# Reading a nanobody interface on N-acetylglutamate synthase

The surface this nanobody covers is a patch of helices and loops, where hydrophobic side chains lie among charged and polar ones. It belongs to a GNAT-family N-acetylglutamate synthase from Gammaproteobacteria.

Target sequence: MTYNREGFSISNDESKVDVLRLKALLAGSYWAHDRDIDTITRSIKHSECFSLCDNDYFVGFARVVTDYSTFAYVADVIVDPDYRGKGLGKWLVDTVVNDARWKGQLMMLATDDAHALYERHGFSTSQKFMGINCR

Starting nanobody: QGQLVESGGGLVQPGGSLRLSCADAGDDFEYYQMAWYRQAPGKERELVARIYWNGKTEYADFVKGRFTISRDNAKSTLYLQMNSLKPEDTAMYYCARYDYTPRNDYYWGQGTRVTVSA

The predicted pose of the binder on its target:
């Protein structure tokens, strides 16, 4: 399925993931700056991925780890810094949250600095969740 | 960055078959989107087929059902199996690799000639 907006697209087709560009984008993130390409590739293959493109140029990404039944974990939400300020991050998150495959299920994510973005999409904090090896 | 080297072109009768190969001497072949393009005399270069990093394929409308694109990541080689060839398939065939740096540039091979005639 592909969503279009004025030369931008969001696709859930795994083939549209530009693996080398994704590695470069993640290298600028605080959570995945040192993730190797084998780990990135394996995570793509075990997730539902969303590719944000400017025509054919890969500029953003999100992935969802899910059992399609009880929960969805949203990870690696990122937009190319040169493309920020255009509402693309909000559109990407809107697309992920409203996907029929997990809409209405428990959705989880972790963020250090984007609480306001996700709160606008219905996320809130909860004391129920615990983690190990949190970075 | 390695060079792309096409082979397998030649002269063939209508209805015949050819298999084109493209060897990529560079690194990271398995992560690239690869494609075959062709250019007939006096025409612009046009897409024939595309294959993504995960093996998914796309074909131009004019070649669906006759051609098959494939890749062997262990050998860093792209293929085009061409069946039921027609005179209008006569062209120079080029291997192409999307170059993620710089943005939207293709890296092209030198081409291999395919001629379909009686």
């Amino acid at each position: 399925m592909t969503y279009n907006r004025e030369g931008f697209s969001i696709s859930n087709d795994e083939s549209k993931v530009d693996v080398l560009r994704l590695k470069a984008l993640l290298a600028g993130s605080y959570w995945a700056h040192d993730r190797d390409i084998d780990t990135i590739t394996r995570s793509i293959k075990h997730s539902e991925c969303f590719s944000l493109c400017d025509n054919d140029y890969f500029v953003g990404f999100a992935r969802v780890v899910t059992d399609y039944s009880t929960f969805a974990y949203v990870a690696d939400v990122i937009v190319d810094p040169d493309y920020r300020g255009k509402g693309l991050g909000k559109w990407l998150v809107d697309t992920v949250v409203n996907d029929a495959r997990w809409k209405g299920q428990l959705m989880m994510l972790a963020t250090d600095d984007a609480h306001a973005l996700y709160e606008r999409h219905g996320f809130s904090t909860s004391q129920k969740f615990m983690g190990i090896n949190c970075r | 960055q390695g060079q792309l080297v096409e082979s397998g072109g030649g002269l063939v009768q209508p209805g015949g078959s050819l298999r084109l190969s493209c060897a990529d001497a560079g690194d990271d072949f398995e992560y690239y989107q690869m494609a075959w393009y062709r250019q007939a005399p006096g025409k612009e270069r046009e897409l024939v087929a595309r294959i993504y990093w995960n093996g998914k394929t796309e074909y131009a409308d004019f070649v669906k059902g006759r051609f098959t694109i494939s890749r062997d990541n262990a050998k860093s080689t792209l293929y085009l199996q061409m069946n039921s060839l027609k005179p209008e398939d006569t062209a120079m065939y080029y291997c192409a690799r999307y170059d993620y740096t710089p943005r939207n540039d293709y890296y092209w091979g030198q081409g291999t000639r395919v001629t379909v005639s009686a």

All structures and all effects of sequence changes here come from computational prediction, not measurement. Residues are numbered sequentially along each chain, without an antibody numbering scheme.

The starting nanobody uses all three of its binding loops, or CDRs. In CDR1, Asp28, Tyr31 and Tyr32 gather around target Leu20. In CDR2, Tyr52, Trp53, Asn54 and Lys56 surround target Ser15. In CDR3, Tyr100 rests against target Asp18. Each design makes a replacement in the baseline, meaning the best nanobody so far.

## Design 1: Trp53Ile

Q: Is Trp53Ile a gain, a loss or neutral for predicted binding?

A: A large loss. In the baseline, Trp53 of CDR2 hydrogen-bonds to the backbone of target Glu14 and Val17 and lies against Glu14, Ser15, Val19, Ile44 and Lys45. With isoleucine, no reliable bound arrangement emerges. Hydrophobic character alone seems a poor substitute for the broad indole ring and its NH donor.

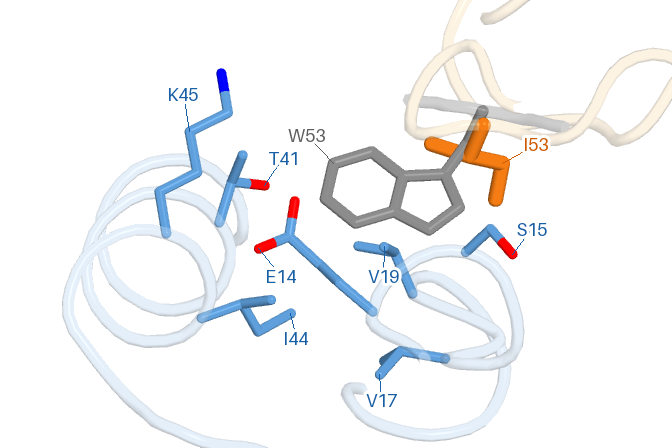
Trp53Ile is laid onto the earlier design's pose near target Glu14, Val17 and Ile44, with the old side chain gray, the new one orange and target residues blue. In every panel, a dashed line is a polar contact in that particular model; the text goes by what most predictions agree on, which may be fewer bonds.

## Design 2: Trp53His

Q: Is the Trp53His design predicted to be the better binder?

A: No, it is predicted to be far worse. Histidine keeps an aromatic ring and an NH, yet the nanobody cannot be placed with confidence. The smaller, more polar ring probably cannot reach both the target backbone and the hydrophobic Val19 and Ile44.

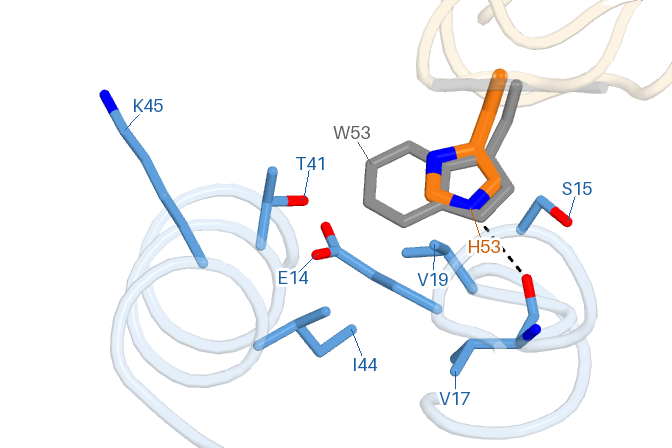
Trp53His is shown with target Glu14, Val17, Val19 and Ile44.

## Design 3: Tyr31Gly

Q: Is Tyr31Gly expected to bind worse than the baseline?

A: Yes, worse. Tyr31 of CDR1 covers target Val19, Leu20 and Ile37, a hydrophobic cluster well suited to an aromatic ring. Glycine has no side chain to cover it and may also loosen the loop. How this design would sit on the target is uncertain.

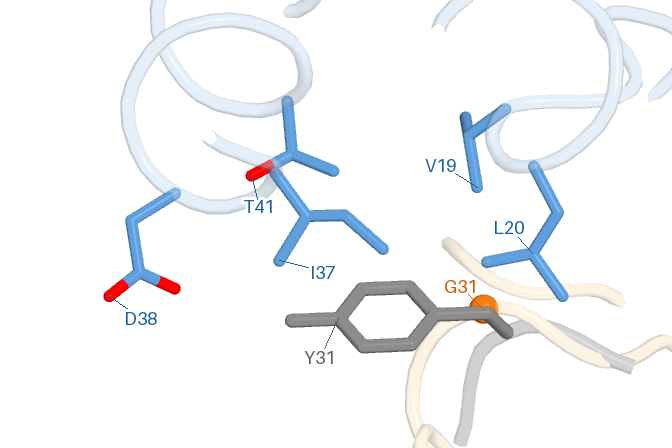
Tyr31Gly is shown with target Val19, Leu20 and Ile37.

## Design 4: Asn54Asp

Q: How does Asn54Asp stack up against the baseline on predicted binding?

A: Roughly level, so it is not kept. Asn54 of CDR2 touches target Ser15. Aspartate keeps that contact and adds a hydrogen bond to it, but brings a negative charge close to target Glu14. Elsewhere, binder Tyr52 loses its hydrogen bond to target Lys16, while binder Tyr98 gains one to target Asp56. These changes may cancel out.

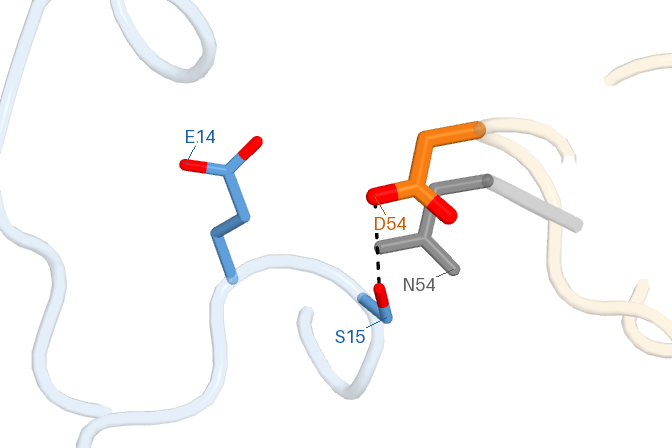
Asn54Asp is shown with target Glu14 and Ser15.

## Design 5: Trp53Tyr

Q: Would you label Trp53Tyr a gain, a loss or neutral for modelled binding?

A: A loss. Tyrosine offers a large ring and a hydrogen-bond donor, which may explain why it costs less than isoleucine or histidine. Its shape still differs from tryptophan's, and the modelled complex is too uncertain to show which contacts survive.

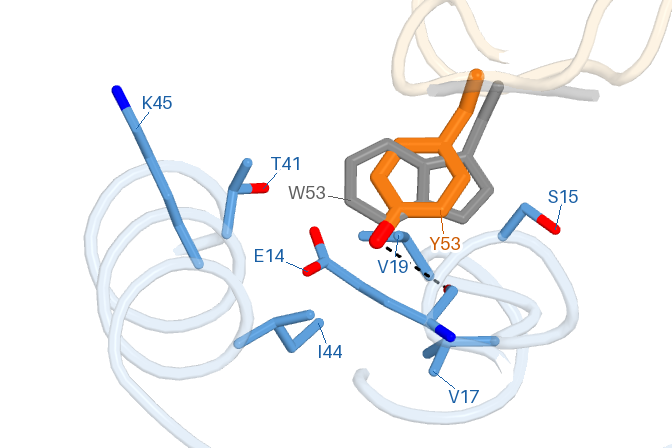
Trp53Tyr is shown with target Glu14, Val17, Val19 and Ile44.

## Design 6: Tyr52Gln

Q: Does Tyr52Gln make the better predicted binder?

A: No, a far worse one. Tyr52 of CDR2 leans on target Ser15 and hydrogen-bonds to Lys16. Glutamine can form hydrogen bonds too, but the design finds no dependable placement, suggesting that the ring's flat surface or reach matters.

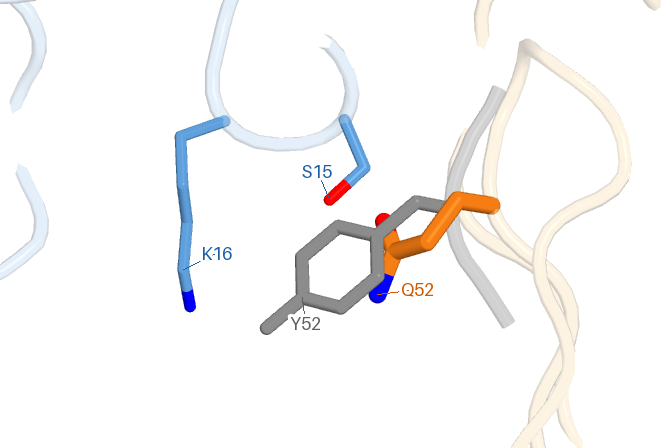
Tyr52Gln is shown with target Ser15 and Lys16.

## Design 7: Tyr32Asp

Q: Is computed binding worse with Tyr32Asp than in the baseline?

A: Yes, much worse. Tyr32 of CDR1 sits against target Leu20, and with aspartate the binding geometry is unresolved. A short, charged side chain is costly to pull out of water, and a leucine likely offers it little in return.

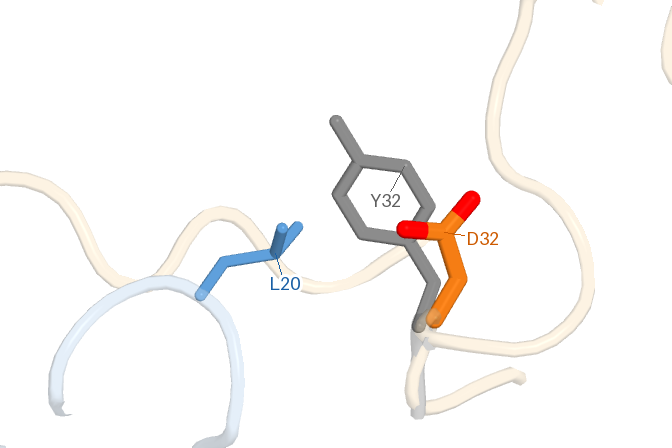
Tyr32Asp is laid onto the earlier design's pose beside target Leu20.

## Design 8: Tyr31Thr

Q: Where does Tyr31Thr stand against the baseline on predicted binding?

A: Far behind it. No trustworthy complex emerges, and threonine is probably too short to span target Val19, Leu20 and Ile37 as tyrosine does. Both replacements here point to a need for the ring, though the contacts do not explain why threonine fares worse than glycine.

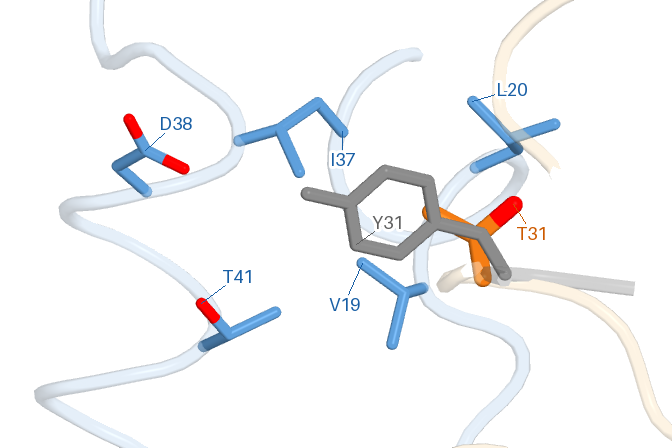
Tyr31Thr is shown with target Val19, Leu20 and Ile37.

## Design 9: Tyr98Lys

Q: Does Tyr98Lys count as a gain, a loss or neutral for predicted binding?

A: A gain, and it becomes the baseline. Tyr98 of CDR3 only grazes target Asp56, whereas the long, positively charged lysine forms a salt bridge with it. Binder Asn104 also meets that aspartate, binder Asn54 gains a hydrogen bond to target Glu14, and binder Tyr100 leaves target Asp18. The benefit may come from both the charge pairing and these adjustments.

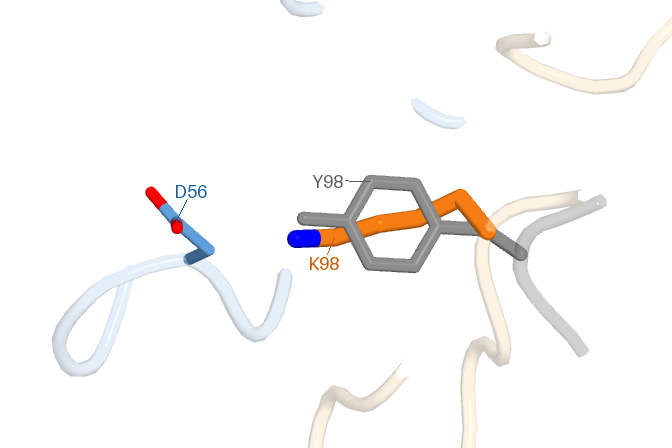
Tyr98Lys is shown with target Asp56.

## Design 10: Tyr100Ser

Q: Is the Tyr100Ser design predicted to be the better binder here?

A: Yes, predicted better, so Ser100 joins Lys98 in the baseline. Before the replacement, Tyr100 of CDR3 rests on target Arg21. Serine keeps that contact and adds a hydrogen bond to target Asp18. Its hydroxyl, close to the backbone, seems better placed to meet the aspartate.

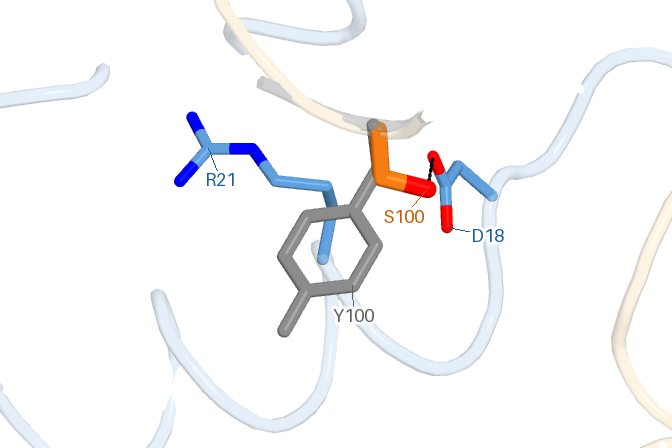
Tyr100Ser is shown with target Asp18 and Arg21.

## Design 11: Asp28Asn

Q: Is Asp28Asn expected to bind worse than the baseline?

A: No, they are comparable, and Asp28 stays. Both side chains touch target Leu20 from CDR1, so the charge appears to matter little. The salt bridge from binder Lys98 to target Asp56 disappears at no evident cost.

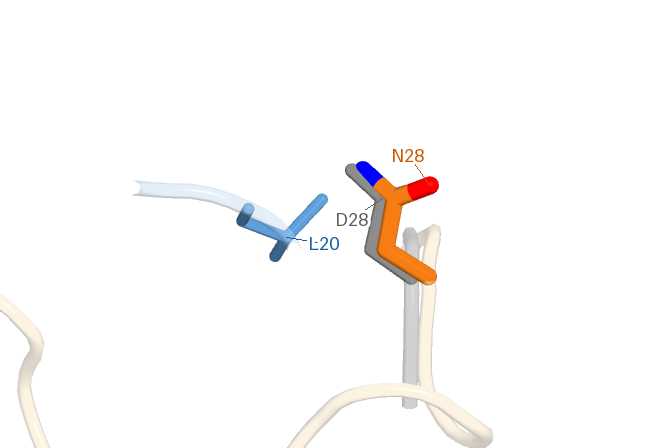
Asp28Asn is shown with target Leu20.

## Design 12: Asn54Arg

Q: How does Asn54Arg compare with the baseline on modelled binding?

A: It falls behind. Asn54 hydrogen-bonds to target Glu14 and touches Ser15, and arginine trades both for a salt bridge with Glu14. Binder Trp53 also loses contact with target Lys45, and binder Lys98 swaps its salt bridge with target Asp56 for a backbone hydrogen bond. Since the compact aspartate is tolerated in Design 4, size may matter more here than charge.

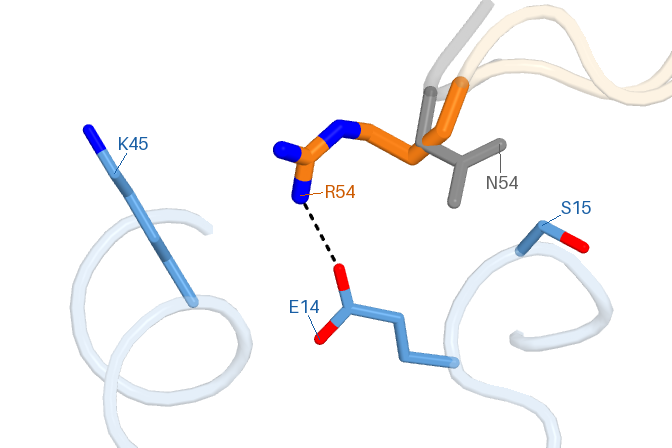
Asn54Arg is shown with target Glu14, Ser15 and Lys45.

## Design 13: Trp53Tyr

Q: With Lys98 and Ser100 in place, is Trp53Tyr a predicted gain, a loss or neutral?

A: A loss. Tyrosine hydrogen-bonds to target Glu14 and touches Ser15, Val17 and Val19. It lacks tryptophan's bond to the Val17 backbone and its reach to Thr41, Ile44 and Lys45, so it appears to fill only part of the site. Binder Asn54 also loses its hydrogen bond, and Lys98 its salt bridge.

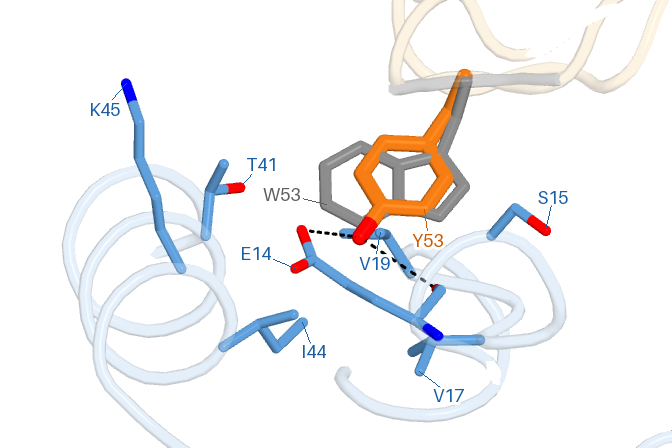
Trp53Tyr is shown with target Glu14, Val17, Thr41, Ile44 and Lys45.

## Design 14: Trp53Ile

Q: On this same baseline, does Trp53Ile give the better predicted binder?

A: No, it is predicted to be far worse. As in Design 1, the nanobody has no convincing position on the target. The CDR3 replacements apparently cannot make up for losing tryptophan's packing and hydrogen bonding.

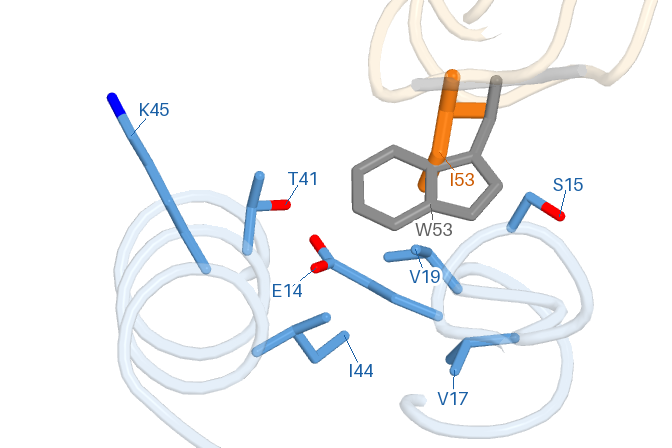
Trp53Ile is shown with target Glu14, Val17, Val19 and Ile44.

## Design 15: Asp99Val

Q: Is predicted binding worse with Asp99Val than in the baseline?

A: No, it is better, and Val99 is carried forward. Neither side chain at this CDR3 position makes a lasting contact with the target. Its neighbour Lys98 shifts from a salt bridge with target Asp56 to a hydrogen bond with that residue's backbone. The contacts do not explain the gain, though valine may reshape the loop or relieve repulsion from the target's acidic residues.

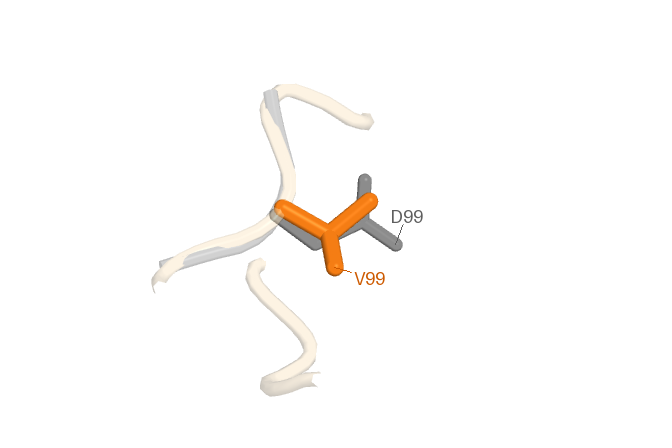
Asp99Val is shown with no target residue close enough to draw.

## Design 16: Ser100Tyr

Q: How does Ser100Tyr stack up against the baseline on expected binding?

A: Behind it, so serine stays. Tyrosine lies against target Asp18 but gives up serine's hydrogen bond to it and the contact with target Arg21. Together with Design 10, this suggests that the small polar side chain fits better whether binder position 99 holds aspartate or valine.

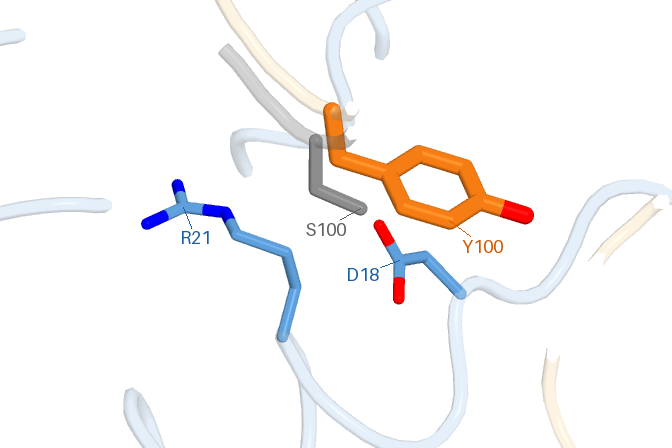
Ser100Tyr is shown with target Asp18 and Arg21.

## What this target wants from a binder

The best design overall is Tyr98Lys + Asp99Val + Tyr100Ser. It is predicted to bind far better than the starting nanobody, and its interface is modelled with confidence.

Final sequence: QGQLVESGGGLVQPGGSLRLSCADAGDDFEYYQMAWYRQAPGKERELVARIYWNGKTEYADFVKGRFTISRDNAKSTLYLQMNSLKPEDTAMYYCARKVSTPRNDYYWGQGTRVTVSA

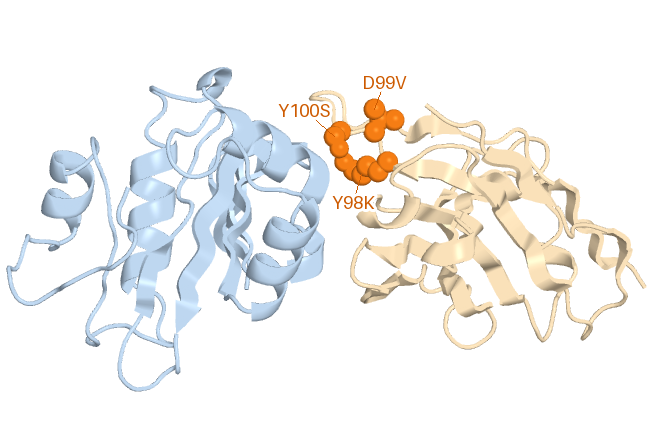
The whole final complex is shown with the target pale blue, the binder pale orange and the side chains of Tyr98Lys + Asp99Val + Tyr100Ser as orange spheres.

The predictions favor an aromatic core in CDR1 and CDR2. Binder Trp53 combines hydrogen bonds to the backbone of target Glu14 and Val17 with packing that extends to Thr41, Ile44 and Lys45. Binder Tyr31 and Tyr32 cover the hydrophobic patch around target Leu20, and binder Tyr52 meets target Ser15 and Lys16.

Around that core, they favor polar partners for the target's acidic residues: a compact Asn54 beside target Glu14, Lys98 near target Asp56, and a small Ser100 at target Asp18. Binder Lys56 pairs with target Asp13, though no replacement tests its importance. Valine is preferred to aspartate at binder position 99, probably for indirect reasons.

The predictions argue against shrinking any of the four core aromatics, placing a negative charge at binder position 32, or using bulky side chains such as arginine at 54 and tyrosine at 100. They also favor judging a salt bridge together with the contacts around it, since a design can gain one and fall behind, or lose one and move ahead.